A minibinder against an uncharacterized protein of phage T4

The target is the uncharacterized 17.1 kDa protein from the Gp30-rIII intergenic region of Enterobacteria phage T4, and the binder has 83 residues. Every structure and effect on binding described here comes from computation rather than experiment.

Target sequence: MSELEIRSNFRWPSCALSNFAQWPFVMDGIQFGGLEGFLQGCKVKNVEQQRRIFGLSGLAAQQAGRSYARAQDRGTLFWLGVPFSRYSPAWKELYTNAYFEAAIQNKGFRDALQASKGKVLKHSIASGLTKDDTILTEAEFIDVLNLLRDSL

Starting design: MSDEEILKELEEVAEEYRKKYGSIEVELVEKGLYVLRLKGKISEEEAEKFVDEFAEKIIAASGGVNVLVNLGPNRLYVIFRAK

This is the structural model for those sequences.
């Protein structure tokens, strides 16, 4: 059984599957710099700040979002000012849509997904984090990547 | 069938369904890869019926495989690859 550890500083295709990868996309009229910008921005209640963070990618996105969930209730996310539960089916549906749009709009992401076929995907840096610790667990991340890989 | 012919048929099917659903977008993403996005509230039963009717018409005509339904709060994806 062959494994593929996903990490932003590992060689292709691992780095290209990381949330840090610069796969820009448009969803619901909003420009995203990549999946990290999407994830970090969802922590932000203020709509102007949220849209700004959505437009970031990689480390910049992570740094911009770092203070929001850890200082406040991590169980509440925001979409254009509207709060919703991190634990709800709505979160799974929203991030699944974001991952699909990133892959539909970026051939580089699709190529990396194709290259990963036949390997067991891992993201061990998030291992042990629960839904109370993070807005996207390793299991949630790997499950959506497997779905993309099987769909595209 | 050519990508132009498949895309034309997808648009014809989409037009049929626009009366029932909100916005339907049809996209040829790359050679042989098609995405249809339904924006609007759609029940799981309606999604299955749409996929079954859509898949029958297009997959049979194109020889395509892999139909995916992803039902979000306001979005359904139908994704397939044609031969």
């Amino acid at each position: 059984m062959s494994e593929l550890e996903i990490r932003s500083n590992f060689r292709w295709p691992s780095c290209a599957l990381s949330n840090f990868a610069q796969w820009p996309f448009v969803m619901d009229g909003i420009q995203f710099g990549g999946l990290e910008g999407f994830l970090q921005g969802c922590k932000v209640k203020n709509v102007e700040q949220q849209r700004r963070i959505f437009g970031l990618s990689g480390l910049a996105a992570q740094q911009a979002g770092r203070s929001y969930a850890r200082a406040q209730d991590r169980g509440t996310l925001f979409w254009l000012g509207v709060p919703f539960s991190r634990y709800s089916p709505a979160w799974k549906e929203l991030y699944t849509n974001a991952y699909f749009e990133a892959a539909i709009q970026n051939k580089g992401f699709r190529d990396a997904l194709q290259a990963s076929k036949g390997k067991v995907l891992k993201h061990s840096i998030a291992s042990g984090l629960t839904k109370d610790d993070t807005i996207l667990t390793e299991a949630e991340f790997i499950d959506v990547l497997n779905l993309l890989r099987d769909s595209l | 069938m050519s990508d132009e012919e498949i895309l034309k048929e997808l648009e014809e099917v989409a037009e049929e369904y626009r009366k029932k659903y909100g916005s339907i977008e049809v996209e040829l993403v790359e050679k042989g890869l098609y995405v249809l996005r339904l924006k609007g509230k759609i029940s799981e039963e309606e999604a299955e019926k749409f996929v079954d009717e859509f898949a029958e018409k297009i997959i049979a005509a194109s020889g395509g495989v892999n139909v995916l339904v992803n039902l979000g709060p306001n979005r359904l994806y139908v994704i397939f690859r044609a031969k």

The starting design lays four strands against a mostly helical surface. Binder V29, V35 and Y77 rest on target I104, while binder L68, N70, Y77 and I79 gather around target F100. Salt bridges flank this nonpolar center, joining binder E30 to target R110, binder R37 to target E101, and binder R75 to target D28 and E101.

1. V29Q/N70S/R75M alters three strands. V29 touches target I104, N70 touches target F100, and R75 pairs with target D28 and E101. The variant ranks far worse than the starting design and cannot be placed reliably on the target. Losing a positive charge beside two carboxylates may matter, as may making a nonpolar contact polar, but the effects cannot be separated.

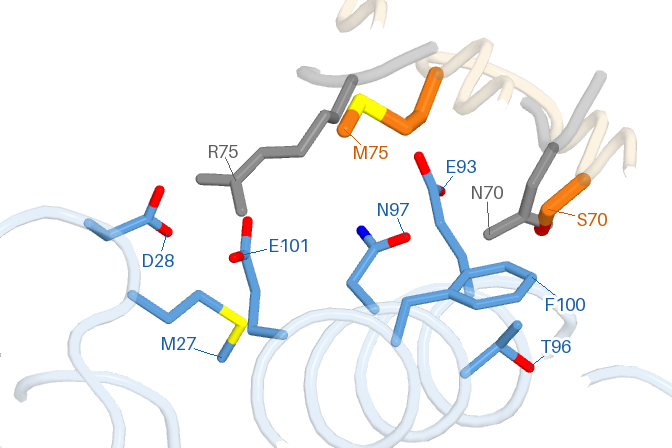
R75M and N70S near target D28, F100 and E101, with old side chains in gray, new ones in orange and target residues in blue. Dashes in these pictures mark polar contacts in a single prediction; the text follows the consensus of the predictions, so the two can differ.

2. E30D shortens the acid on the first strand that pairs with target R110. It ranks about level with the starting design, which remains the running best. D30 keeps the salt bridge, suggesting that either length serves. Elsewhere, binder R81 gains contacts with target S151 and L152 but approaches the like charge of target K117.

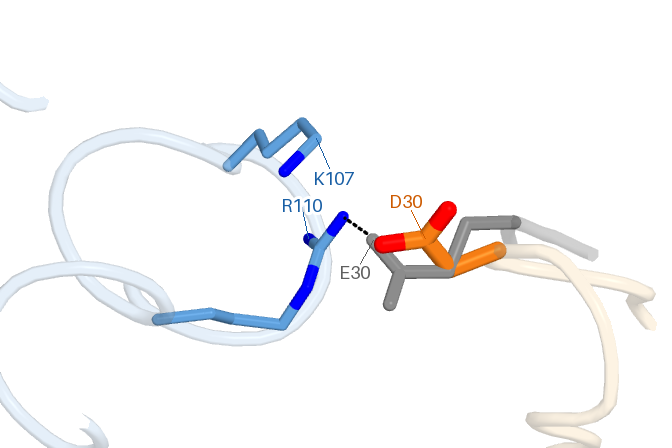
E30D beside target K107 and R110.

3. P73N replaces a loop proline that lies against target E93. The replacement is computed to be favorable and gives a new running best. N73 only grazes E93, so contacts do not explain the gain; relief from proline's backbone constraint is one possibility.

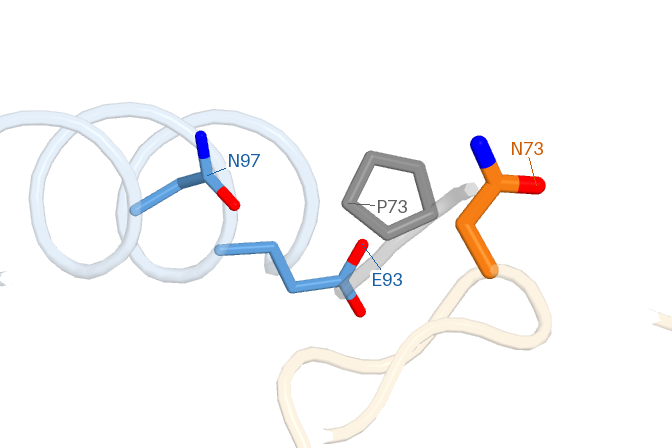
P73N with target E93 and N97.

4. R81K exchanges basic residues on the fourth strand, where arginine just brushes target L152. The ranking is essentially unchanged, and the variant is set aside. K81 rests on L152 and hydrogen-bonds to its backbone, and binder E30 adds a salt bridge to target K107. Repulsion between K81 and nearby target K117 may offset these gains.

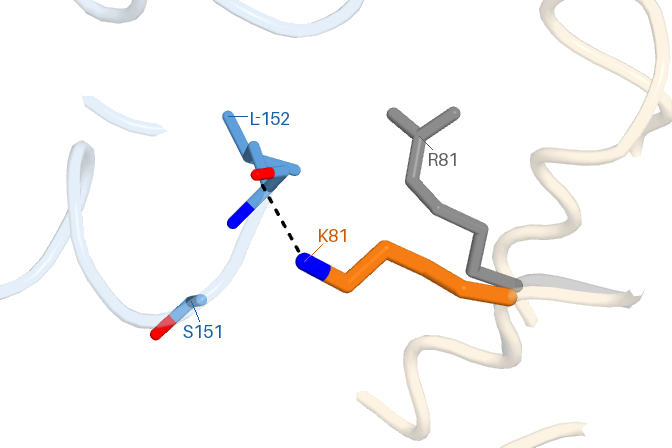
R81K beside target S151 and L152.

5. E30Y/L71R/Y77F changes the partner of target R110, a leucine lying on target T96 and N97, and a tyrosine that contacts target F100 and I104 and hydrogen-bonds to target E101. The combination is computed to be strongly unfavorable. No dependable binding arrangement emerges. Removing an acid, introducing a charge at a packing position and deleting a hydroxyl could each contribute.

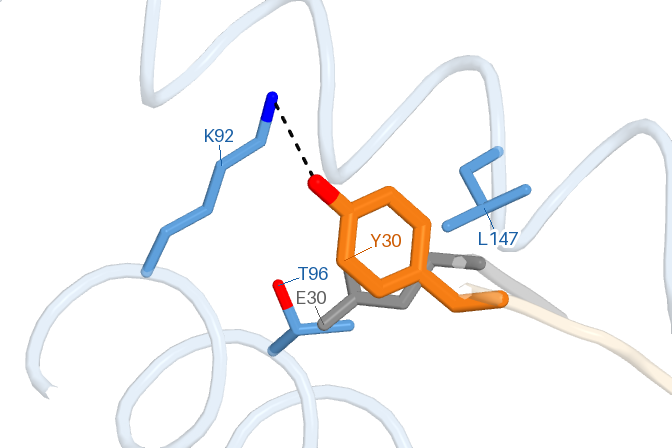
E30Y near target K92, T96 and L147, with the earlier binder superimposed on the variant.

6. L71Y puts an aromatic ring on the third strand, in place of the leucine touching target T96 and N97. The result is roughly neutral, and the running best stands. The binder shifts, leaving Y71 in marginal contact with target E93. Binder L68 takes up contact with target F100 as V69 and Y77 lose it, and binder K39 pairs with target D28, so gains and losses appear to balance.

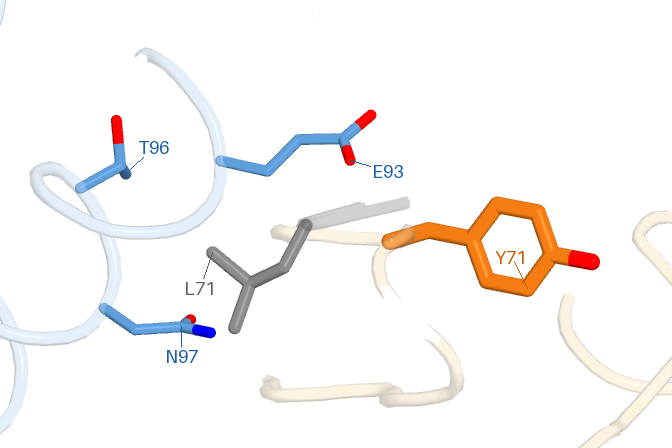
L71Y with target E93, T96 and N97.

7. S62K/N70I/R81K involves S62 in the second helix and N70 on the third strand, neither now in steady contact with the target, and R81, which skims target L152. This variant ranks slightly better, and all three replacements are carried forward. I70 packs against target E93, T96 and F100, K81 meets target L152, and K62 has no lasting partner. Neighboring contacts also rearrange, with binder L33 reaching target I104 and L152. Isoleucine's nonpolar bulk beside F100 is a plausible benefit, though no variant isolates it.

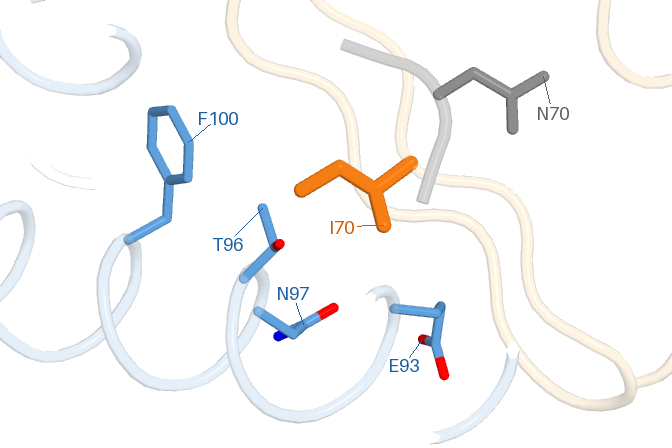
N70I among target E93, T96, N97 and F100.

8. V29D/E30A/R75H replaces the valine on target I104, the acid paired with target R110, and the arginine that now bridges target D28 and E93. It ranks far below the running best, and its position on the target is uncertain. Aspartate is a poor match for a nonpolar patch, alanine cannot form a salt bridge, and histidine is shorter than arginine and mostly uncharged. Any of these could be responsible.

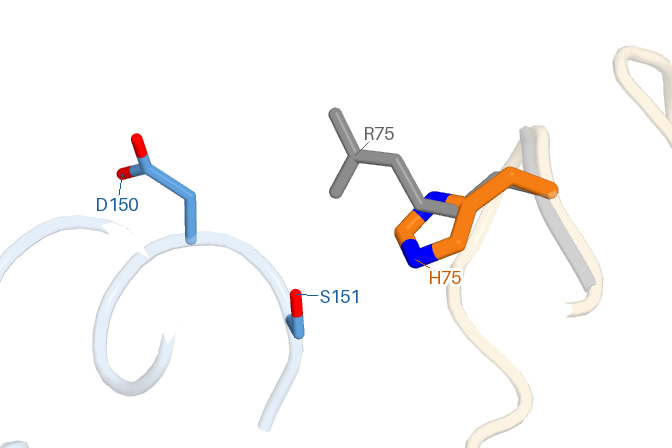
R75H near target D150 and S151, with the earlier binder overlaid on the variant.

9. E30D/I70V/K81I shortens the partner of target R110, trims the isoleucine on target E93, T96 and F100, and removes the charge resting on target L152. Together the replacements are computed to be highly unfavorable. D30 pairs with both target K107 and R110, and I81 still touches L152, but V70 retains only F100. Binder L33 also leaves target I104 and L152. Since E30D alone is neutral in the starting design, suspicion falls on thinner packing at position 70 or the loss of lysine at 81.

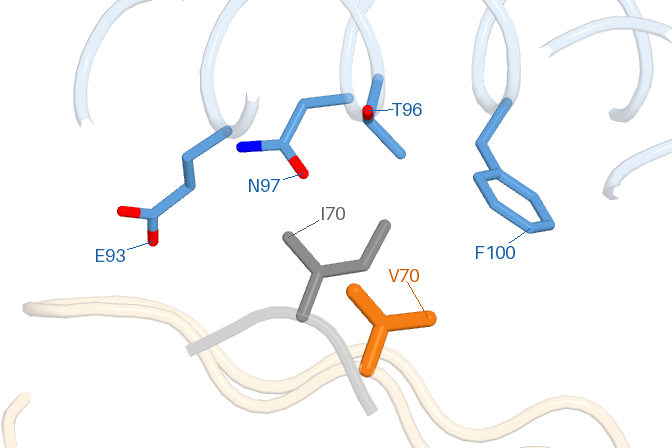
I70V among target E93, T96, N97 and F100.

10. R37N substitutes a short, neutral amide for the second-strand arginine that pairs with target E101. This single replacement ranks far worse. The prediction no longer settles on a convincing complex, which suggests that arginine's charge and reach help to anchor the sheet.

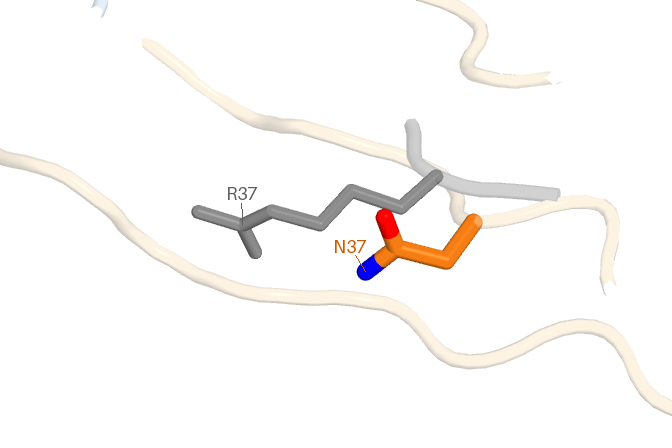
R37N with the earlier binder superimposed on the variant and no target residue near enough to draw.

11. G72H adds a side chain at a third-strand glycine that scarcely contacts target E93. The effect is computed to be strongly unfavorable. H72 lies against E93 and hydrogen-bonds to it, and some contacts form elsewhere, yet binder L33 loses target I104 and L152, and binder L68 loses target L147. The added bulk may disturb the seating of the sheet, or the backbone may need glycine's flexibility next to the loop.

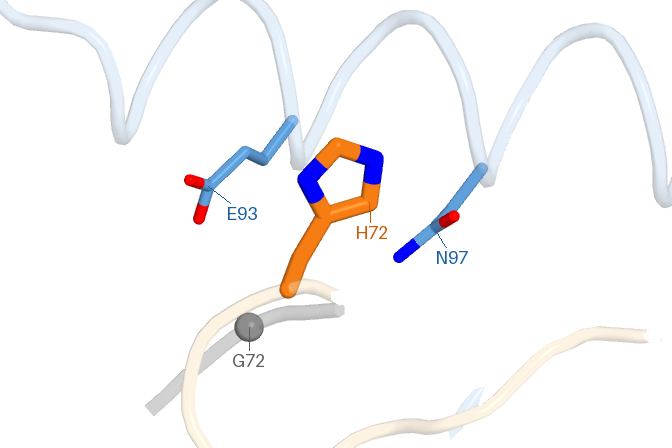
G72H with target E93 and N97.

12. I79M places a longer, unbranched side chain on the fourth strand, where isoleucine touches target F100 and I104. It ranks slightly better and becomes the running best. M79 holds both contacts and extends to target S151 and L152, probably because its flexible chain can span the patch. Binder V35 gains target F100, while binder L33 moves from target I104 and L152 to R110.

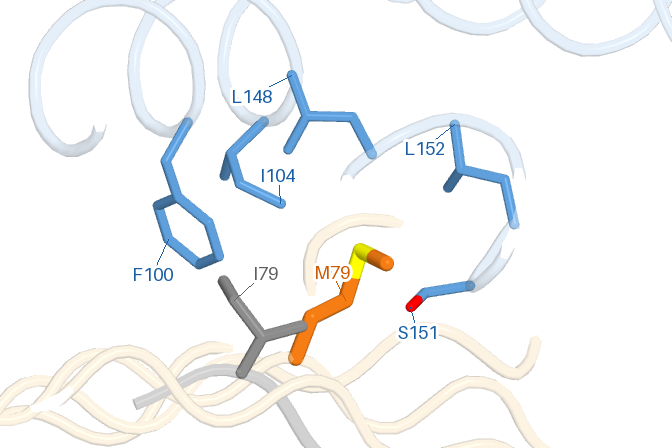
I79M among target F100, I104, L148, S151 and L152.

13. Y77S removes a fourth-strand ring that lies against target N97, F100 and E101 and hydrogen-bonds to the last of these. The replacement is computed to be favorable and is kept. S77 hydrogen-bonds to N97 and still touches F100. Binder N66 and K81 gain contact with target S151 and L152, respectively, although binder L68 leaves F100 and binder N73 loses a backbone hydrogen bond with target E93. With I70 and M79 covering F100, a smaller residue may let the sheet settle more comfortably.

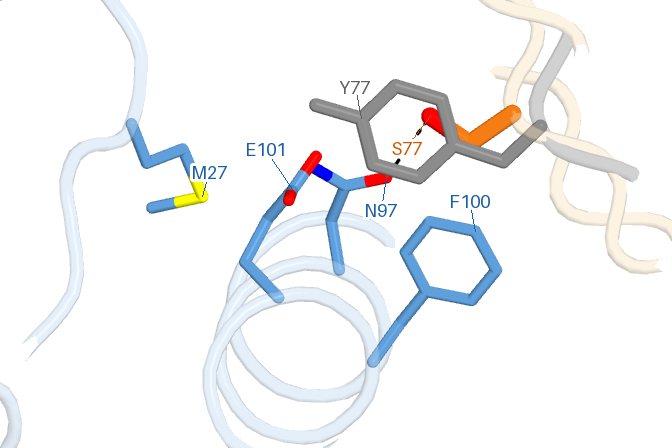
Y77S with target M27, N97, F100 and E101.

14. M79Y introduces a rigid ring in place of the methionine spanning target F100, I104, S151 and L152. The variant ranks far worse. The binder adopts a different orientation, with Y79 against target P89 and A90 and hydrogen-bonded to target E93. A site that accepts isoleucine and methionine probably cannot accommodate tyrosine's bulk and hydroxyl.

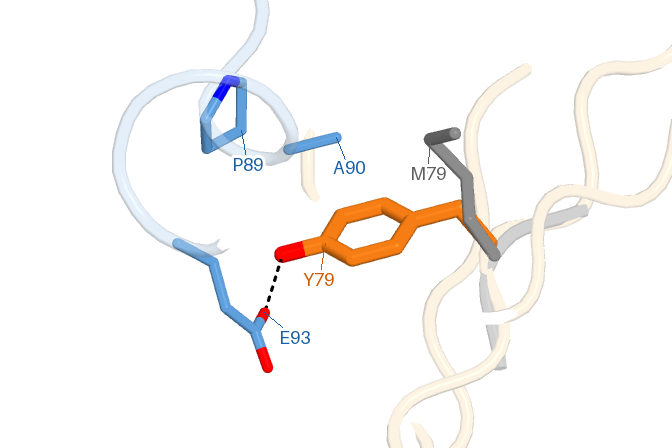
M79Y near target P89, A90 and E93, with the earlier binder overlaid on the variant.

The best design overall is variant 13, which carries S62K/N70I/P73N/Y77S/I79M/R81K. It ranks far better than the starting design, and its interface is predicted with confidence.

Final design: MSDEEILKELEEVAEEYRKKYGSIEVELVEKGLYVLRLKGKISEEEAEKFVDEFAEKIIAAKGGVNVLVILGNNRLSVMFKAK

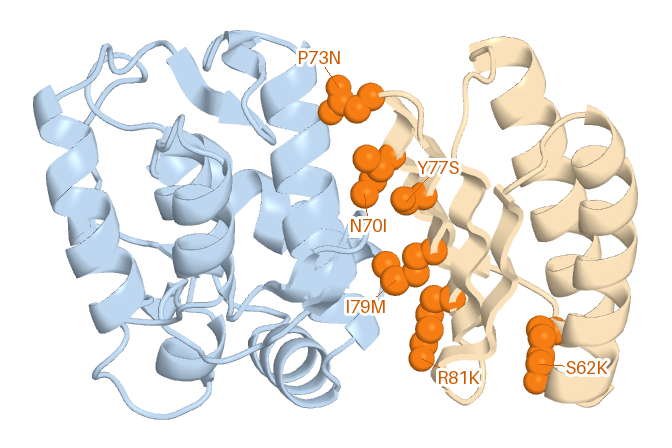
The whole final complex, with the target in pale blue, the binder in pale orange and side chains that differ from the start as orange spheres.

The predictions favor a sheet that covers target F100, I104 and the chain's C-terminal end with aliphatic side chains: binder V29, V35, L68, I70 and a flexible M79. Around these they favor complementary charges, with binder R37 facing target E101, binder K39 and R75 facing target D28, R75 also reaching target E93, and an acid at binder position 30 facing target R110. The evidence is clearest for R37, since the charges at 30 and 75 are removed only alongside other replacements and K39 is never varied. Modest polar residues suit binder positions 73 and 77, where asparagine in the final complex hydrogen-bonds to target A90 and E93, and serine to target N97. The predictions argue against a short neutral residue at binder position 37, histidine in place of G72 and tyrosine at 79, and, less certainly, against a polar residue at 29 or trimming I70.